Designing a minibinder against a DUF6378 domain-containing protein

The target is a DUF6378 domain-containing protein, shown here with this sequence: MDKTEILRTANEYICNDRASTHGEAENNFTNISRLWSAYLNHPVTPQDVAILMVLLKVVRFKGNPSHVDNAIDMCGYSALAGEIGQSSETRMGVGK

The starting minibinder has this sequence: VNHRRYSEMEFWMAAAEIVNENPELSERQYSRIFKAVLSAYAEYGGSARGVRELRRRAREIARQ

Here is the predicted structure of the unmutated complex.
Amino acid sequence: MDKTEILRTANEYICNDRASTHGEAENNFTNISRLWSAYLNHPVTPQDVAILMVLLKVVRFKGNPSHVDNAIDMCGYSALAGEIGQSSETRMGVGK
Amino acid sequence: VNHRRYSEMEFWMAAAEIVNENPELSERQYSRIFKAVLSAYAEYGGSARGVRELRRRAREIARQ
């Protein structure tokens, strides 16, 4: 699988369900951040969820360098983290 | 025949669906659902059975 297929597959995964990708992705990350915040007893933002999943995939990829799903997932989470961080309505300097 | 592998995030997304269905969860219910994701993924890996079991456990927690 080459770099173009990796990127195309990542796009497919993050857009897999159109309802999930048209605003529900950020809502789902918000709900996940609530789960993580409650368990950790510490505020976790939706962007933190995406970045922490990237870090998980870094570790997994180091352990399995030929396992391309780790690369696909890192691309997908990075794109989601970037999208969340670029929301113009929330770029008021609030710490995330 | 091997079934489609489900990623860790797909397990979290399944849990997020349960959270969305139950808007009045307590902090303890959130924490327990978090643990249910980890345990289901550890026990079943990225299998369809794991996702189904996660949903079942999360819904049970939401009723408590």
């Amino acid at each position: 699988m080459d770099k173009t297929e990796i990127l195309r597959t990542a796009n497919e995964y993050i857009c897999n369900d159109r309802a999930s990708t048209h605003g529900e992705a950020e809502n789902n990350f918000t709900n996940i951040s609530r789960l993580w915040s409650a368990y950790l007893n510490h505020p976790v933002t939706p962007q933190d969820v995406a970045i922490l999943m990237v870090l998980l995939k870094v570790v997994r990829f180091k352990g399995n360098p030929s396992h391309v799903d780790n690369a696909i997932d890192m691309c997908g989470y990075s794109a989601l983290a970037g999208e969340i961080g670029q929301s113009s309505e929330t770029r008021m300097g609030v710490g995330k | 025949v091997n079934h489609r592998r489900y990623s860790e995030m797909e397990f979290w997304m399944a849990a997020a669906e349960i959270v969305n269905e139950n808007p009045e969860l307590s902090e303890r219910q959130y924490s327990r659902i978090f643990k249910a994701v980890l345990s289901a993924y550890a026990e079943y890996g990225g299998s369809a059975r794991g996702v189904r079991e996660l949903r079942r456990r999360a819904r049970e927690i939401a009723r408590q």

Every structure and outcome below comes from a model's prediction, not from an experiment.

Is binding lost when p.Ala16Val and p.Ser31Asp are made in the starting binder, our first reference? Yes, predicted binding declines. Ala16, in the binder's first helix, rests against target Asn28, and Ser31, in the second, against target Tyr39. The mutant has no reliable pose. Added bulk at 16 or added charge at 31 could be responsible, and neither is kept.

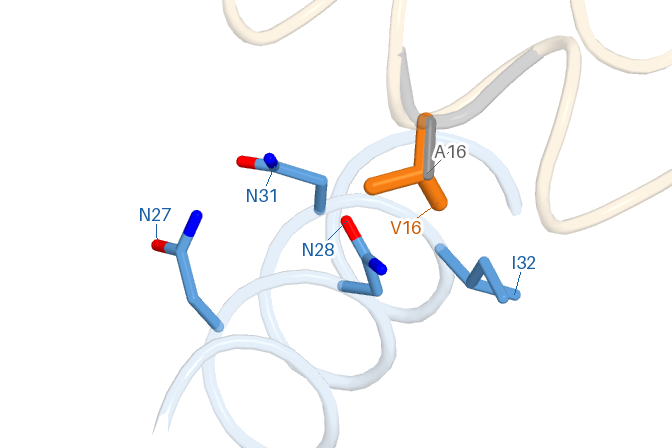
Binder p.Ala16Val overlaid on the reference pose near target Asn27, Asn28, Asn31 and Ile32, with the old side chain gray, the new one orange and target residues blue. Dashes in these pictures mark polar contacts in a single prediction; some don't hold up in repeat predictions, and the text doesn't count them.

Do p.Glu8Trp and p.Phe34Ala together help, hurt or make no difference? They help greatly in the prediction, and this mutant becomes the reference. Binder Glu8 lay against target Leu56 and formed salt bridges with Lys57 and Arg60; Trp8 instead packs against target Trp36. Shrinking binder Phe34 to alanine gives up its contact with that same Trp36 while keeping Leu35 and Tyr39.

Elsewhere, binder Ala16 gains target Ile32 and binder Leu38 gains target Tyr39, while binder Met9 and Tyr30 lose target Tyr77 and Ala38, respectively. The helices may settle more snugly, though neither mutation can claim the credit alone.

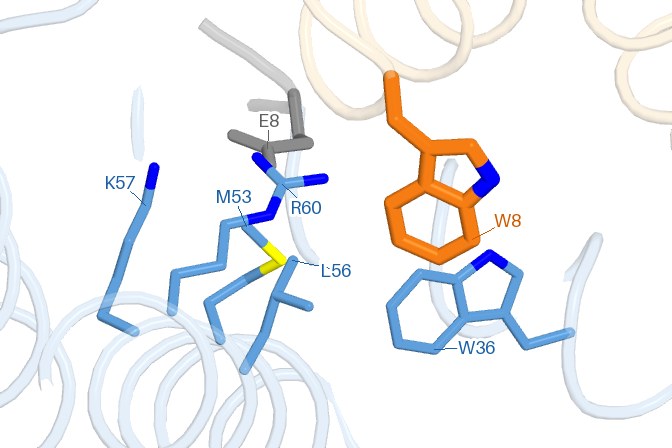
Binder p.Glu8Trp with target Trp36, Leu56, Lys57 and Arg60.

Do p.Arg4Lys and p.Ser31Ala make the binder bind better? Yes, predicted binding goes up, and both join the reference. Binder position 4 is in a loop and makes no lasting target contact with either residue. Ser31 now lies against target Ala38, as does its replacement. Alanine favors helices and may suit this nonpolar neighbor, but the contacts do not reveal which mutation matters.

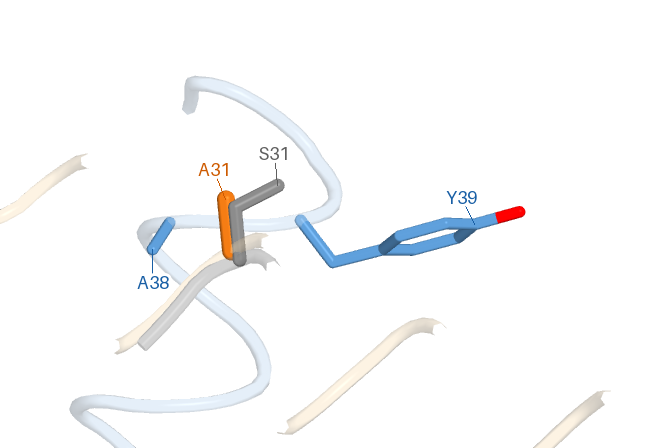
Binder p.Ser31Ala with target Ala38 and Tyr39.

Does p.Val19Ile make the binder stickier? No, it is predicted to be much less sticky. Both side chains, on the binder's first helix, touch target Asn31 and Leu35, so the contacts leave the drop unexplained. There may be no room for the extra carbon.

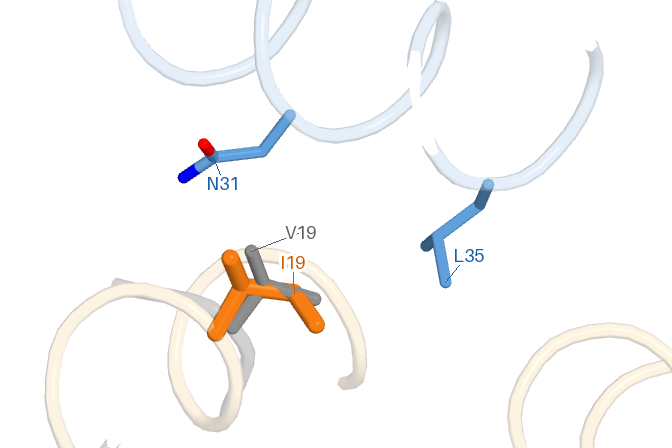
Binder p.Val19Ile with target Asn31 and Leu35.

Is binding lost with p.Ala16Leu and p.Lys35Leu? Yes, predicted binding falls steeply. In the reference, binder Ala16 touches target Ile32 and its backbone hydrogen-bonds to target Asn31, while binder Lys35 lies against target Tyr39. The model cannot place this mutant with confidence. Leucine might crowd the close approach at 16, but this pair cannot separate that from the change at 35.

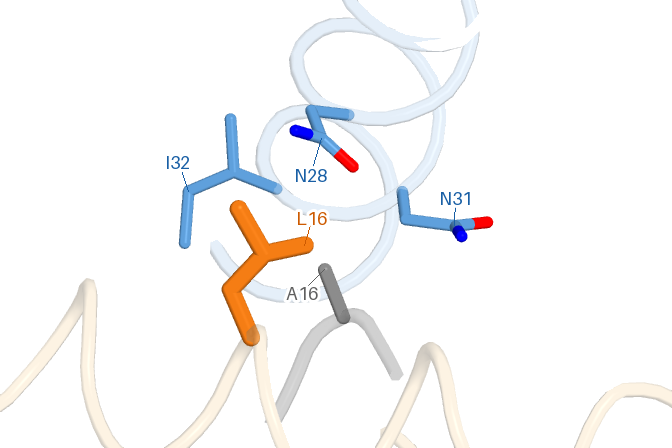
Binder p.Ala16Leu with target Asn28, Asn31 and Ile32.

How would you rate p.Trp8Ile: helpful, harmful or neutral? Harmful, by the prediction. Binder Trp8 packs against target Trp36, whereas isoleucine loses that contact and only grazes target Leu56. Being hydrophobic seems insufficient here; the reach and broad face of the ring probably count.

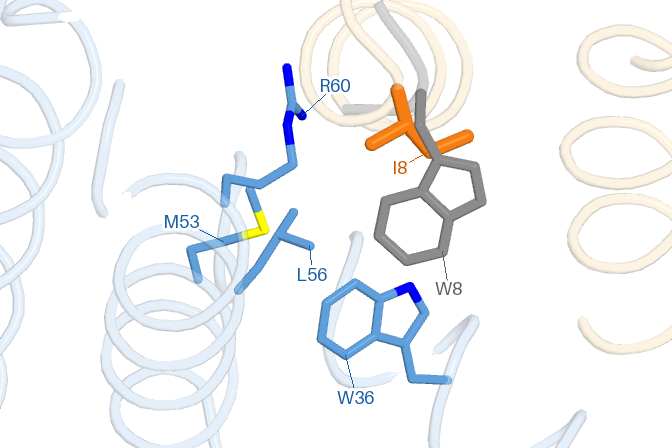
Binder p.Trp8Ile with target Trp36, Met53 and Leu56.

Does p.Trp12Phe improve binding? No, the mutant is predicted to bind far worse. Trp12, on the binder's first helix, spans a hydrophobic patch of target Ile32, Leu35 and Trp36. With phenylalanine, no dependable pose emerges, suggesting that a smaller aromatic ring cannot fill the space.

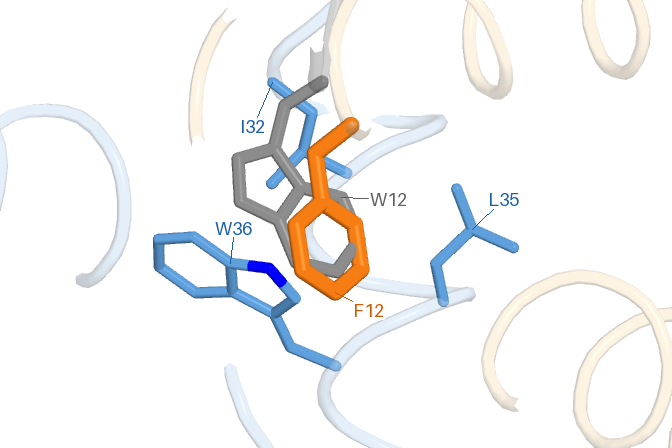
Binder p.Trp12Phe with target Ile32, Leu35 and Trp36.

Is the binder stickier when p.Trp12Phe comes with p.Tyr30Phe? No, it is modelled as far less sticky than the reference. Tyr30, on the binder's second helix, lies against target Arg34 and Leu35, and phenylalanine removes its hydroxyl. The pose is again uncertain. Since p.Trp12Phe does this alone, we learn only that the second mutation fails to rescue it.

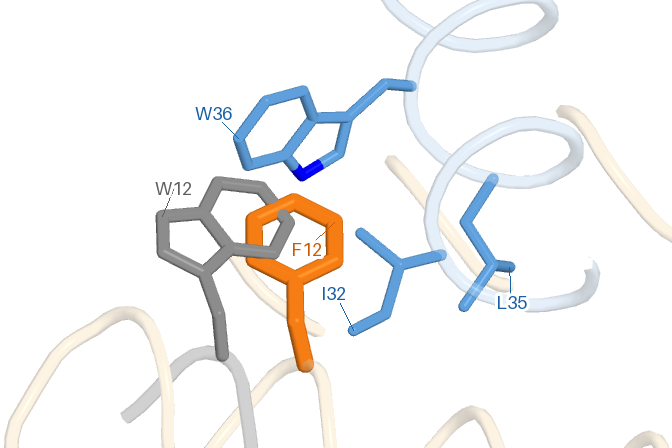
Binder p.Trp12Phe, from the double mutant, with target Ile32, Leu35 and Trp36.

Is binding lost with p.Ala34Glu and p.Lys35Asp? Yes, the model predicts a large decline. Binder Ala34 sits against target Leu35 and Tyr39, and binder Lys35 shares that tyrosine. The mutant finds no convincing placement. Burying carboxylates against a largely nonpolar surface is probably costly, though either mutation could dominate.

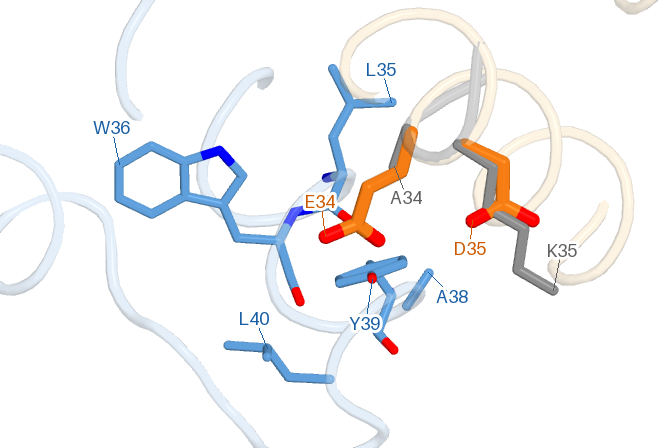
Binder p.Ala34Glu and p.Lys35Asp overlaid on the reference pose near target Leu35, Trp36, Ala38 and Tyr39.

Does p.Trp12Ser help, hurt or do neither? It hurts predicted binding badly, and the complex becomes uncertain. Small, polar serine presumably leaves bare the target Ile32, Leu35 and Trp36 that the binder's tryptophan covered.

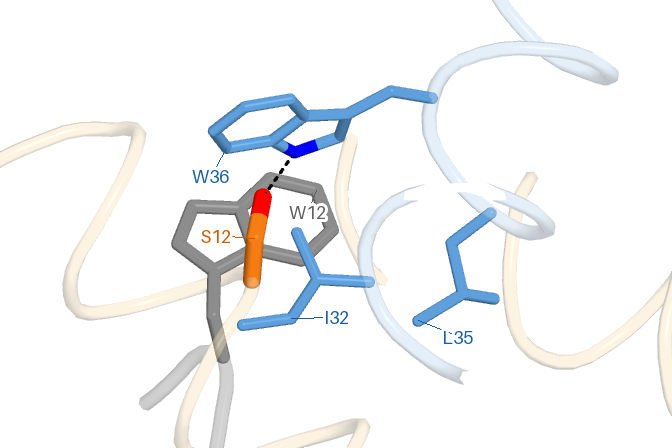
Binder p.Trp12Ser with target Ile32, Leu35 and Trp36.

Does p.Lys35Leu by itself give a better binder? No, computed binding is much worse. The reference's contact between binder Lys35 and target Tyr39 gives way to an unresolved pose, and that contact alone does not explain why. Perhaps this position prefers a polar tip. This mutation could also account for the earlier drop when it accompanied p.Ala16Leu, leaving the effect of Leu16 unknown.

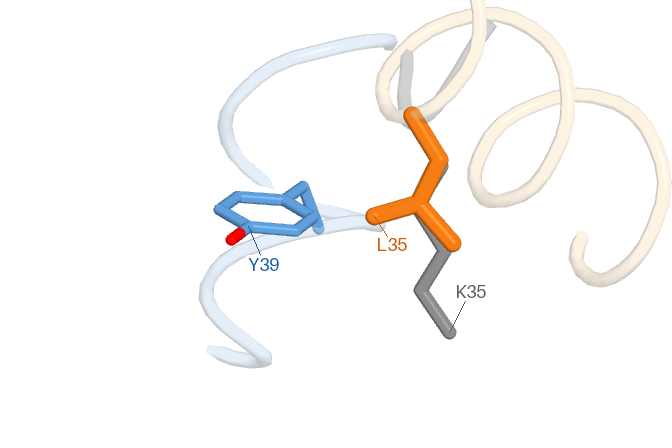
Binder p.Lys35Leu with target Tyr39.

Does p.Trp12Lys make the binder stickier? No, far less sticky in the model, with no trustworthy pose. Lysine is long but narrow, and would bring charge to target Ile32, Leu35 and Trp36. Like phenylalanine and serine, it lacks the broad double ring that this patch appears to need.

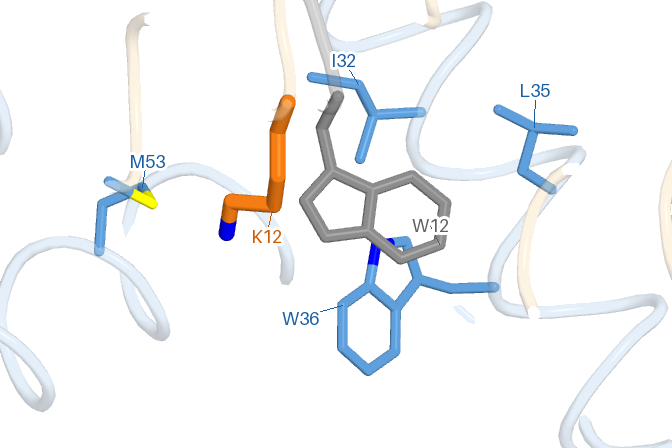
Binder p.Trp12Lys with target Ile32, Leu35, Trp36 and Met53.

Is binding lost with p.Tyr30Glu and p.Ile33Asp? Yes, it is predicted to drop sharply. Binder Tyr30 and Ile33 both cover target Leu35, with Tyr30 also touching target Arg34. Glutamate might seem a good partner for that arginine, yet no clear pose forms. Replacing the leucine's nonpolar cover with charges is a likely cause, although the mutations cannot be judged separately.

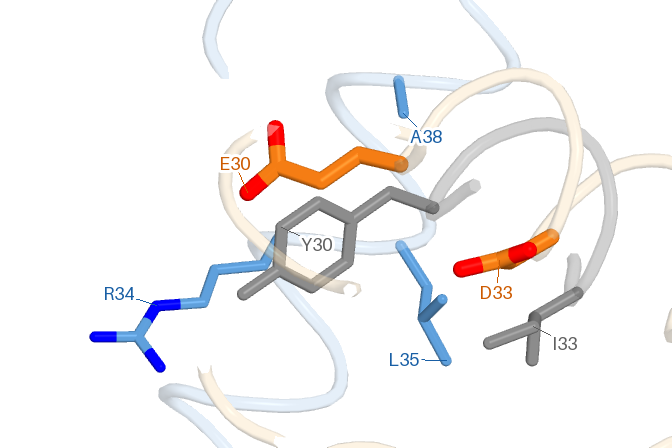
Binder p.Tyr30Glu and p.Ile33Asp with target Arg34, Leu35 and Ala38.

Are p.Val19Ile and p.Asn20Ser helpful, harmful or neutral? Very harmful to predicted binding. Binder Ile19 keeps valine's contacts with target Asn31 and Leu35. Next door, binder Asn20 hydrogen-bonds to target Asn27, whereas the shorter serine bonds to Asn31. The isoleucine was already costly alone, and the relocated bond evidently does not compensate.

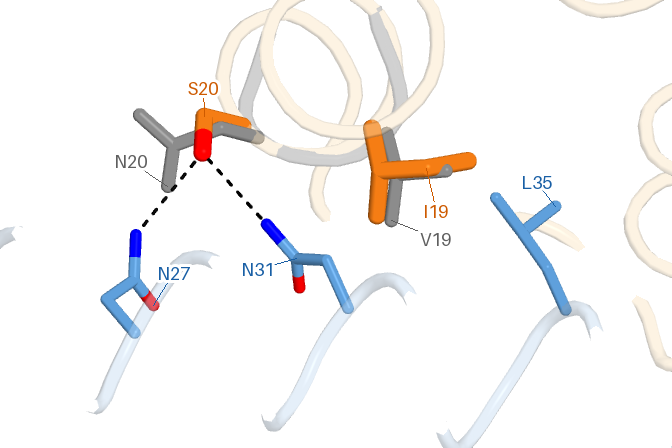
Binder p.Val19Ile and p.Asn20Ser with target Asn27, Asn31 and Leu35.

Do p.Ala34Phe and p.Leu38Lys strengthen binding? No, expected binding is far weaker, and the model settles on no firm arrangement. Binder Ala34 and Leu38 both meet target Tyr39. The restored phenylalanine may compete with binder Trp8 for target Trp36, while lysine puts charge where leucine offered a nonpolar surface. Either could explain the result.

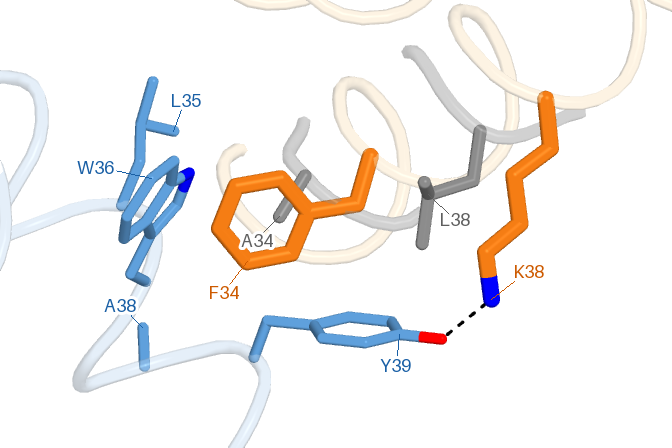
Binder p.Ala34Phe and p.Leu38Lys with target Leu35, Trp36, Ala38 and Tyr39.

Do p.Tyr30Leu and p.Ala34Met make the binder stickier? No, the prediction is much less sticky, without a credible pose. In the reference, both binder positions touch target Leu35, with Tyr30 also on Arg34 and Ala34 on Tyr39. Every enlargement of Ala34 so far has accompanied a large drop, hinting at tight space, but each came with another mutation.

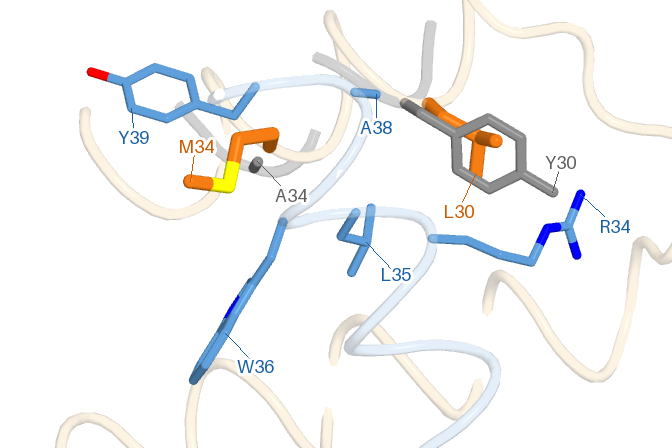
Binder p.Tyr30Leu and p.Ala34Met with target Arg34, Leu35, Ala38 and Tyr39.

Is binding lost with p.Glu27Lys and p.Lys35Asn? No, predicted binding is roughly preserved, and the reference stays. Glu27, on the binder's second helix, only brushes target Ala38, while Lys27 hydrogen-bonds to target Asn41. Binder Asn35 keeps the contact with target Tyr39. This fits a preference for a polar residue at 35, though a gain at one site could mask a loss at the other.

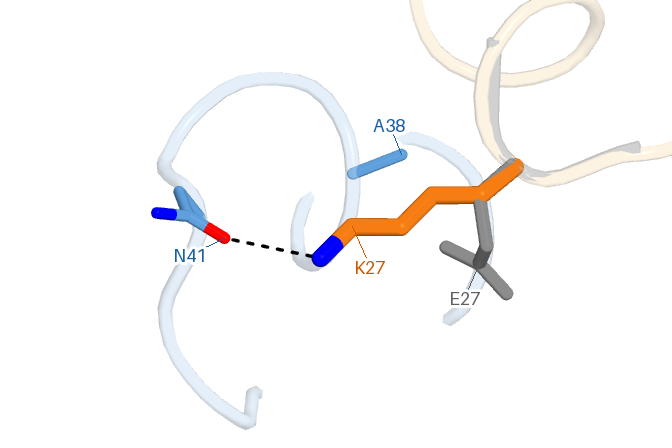
Binder p.Glu27Lys with target Ala38 and Asn41.

Does p.Tyr30Leu alone help, hurt or change nothing? It helps predicted binding, and the mutant becomes the reference. Binder Leu30 touches target Arg34 and Leu35 just as tyrosine did, so the contacts do not explain the gain. A compact aliphatic side chain may fit better against the leucine and the arginine's hydrocarbon stem. The result also points to Met34 as the likely problem in the earlier pairing.

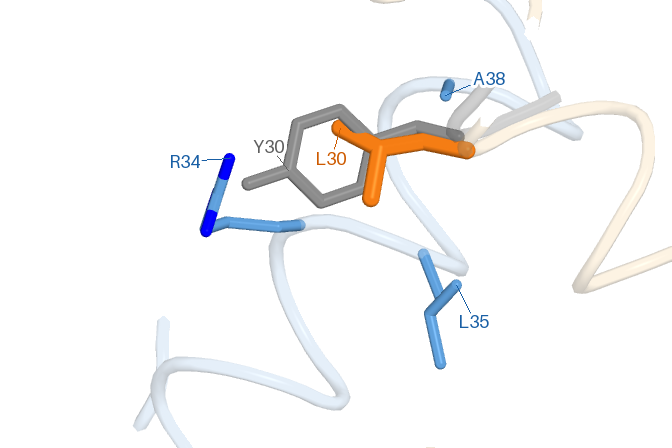
Binder p.Tyr30Leu with target Arg34, Leu35 and Ala38.

The best design overall carries p.Arg4Lys, p.Glu8Trp, p.Tyr30Leu, p.Ser31Ala and p.Phe34Ala. Its interface is confidently modelled, and it is predicted to bind far better than the start. Its sequence is: VNHKRYSWMEFWMAAAEIVNENPELSERQLARIAKAVLSAYAEYGGSARGVRELRRRAREIARQ

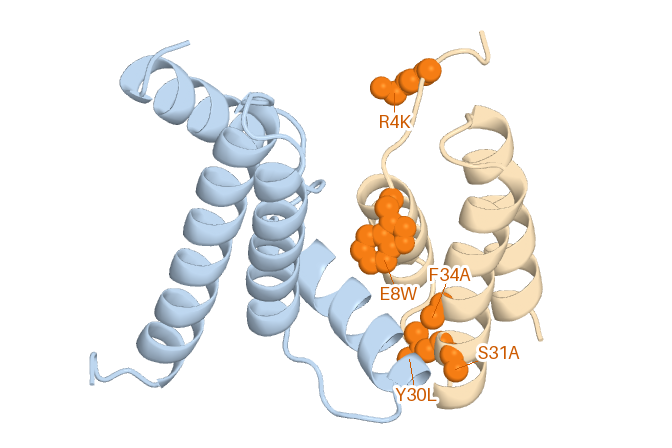
The final complex, with the target pale blue, the binder pale orange and the side chains that differ from the start as orange spheres.

What does this target want from a binder? The predictions favor closely fitted nonpolar cover for its helical Ile32, Leu35, Trp36 and Tyr39. On the binder's first helix, that means Trp12 across the hydrophobic patch, Trp8 against target Trp36, valine at 19 and probably a small residue at 16. Binder Met9 and Met13 cover target Phe29, while binder Glu10 forms a salt bridge with target Arg18 and binder Asn20 a hydrogen bond with target Asn27, though their individual worth is untested.

On the binder's second helix, the predictions favor Leu30, with Ile33 beside it on target Leu35, alanines at 31 and 34, and Leu38 and Lys35 against target Tyr39. Asparagine at 35 seems tolerable, at least alongside Lys27. They argue against replacing Trp12, against isoleucine at 8 or 19, and against leucine at 35. Less certainly, since the evidence comes from paired mutations, they also discourage bulk at 34 and new acidic residues facing the target's nonpolar surface.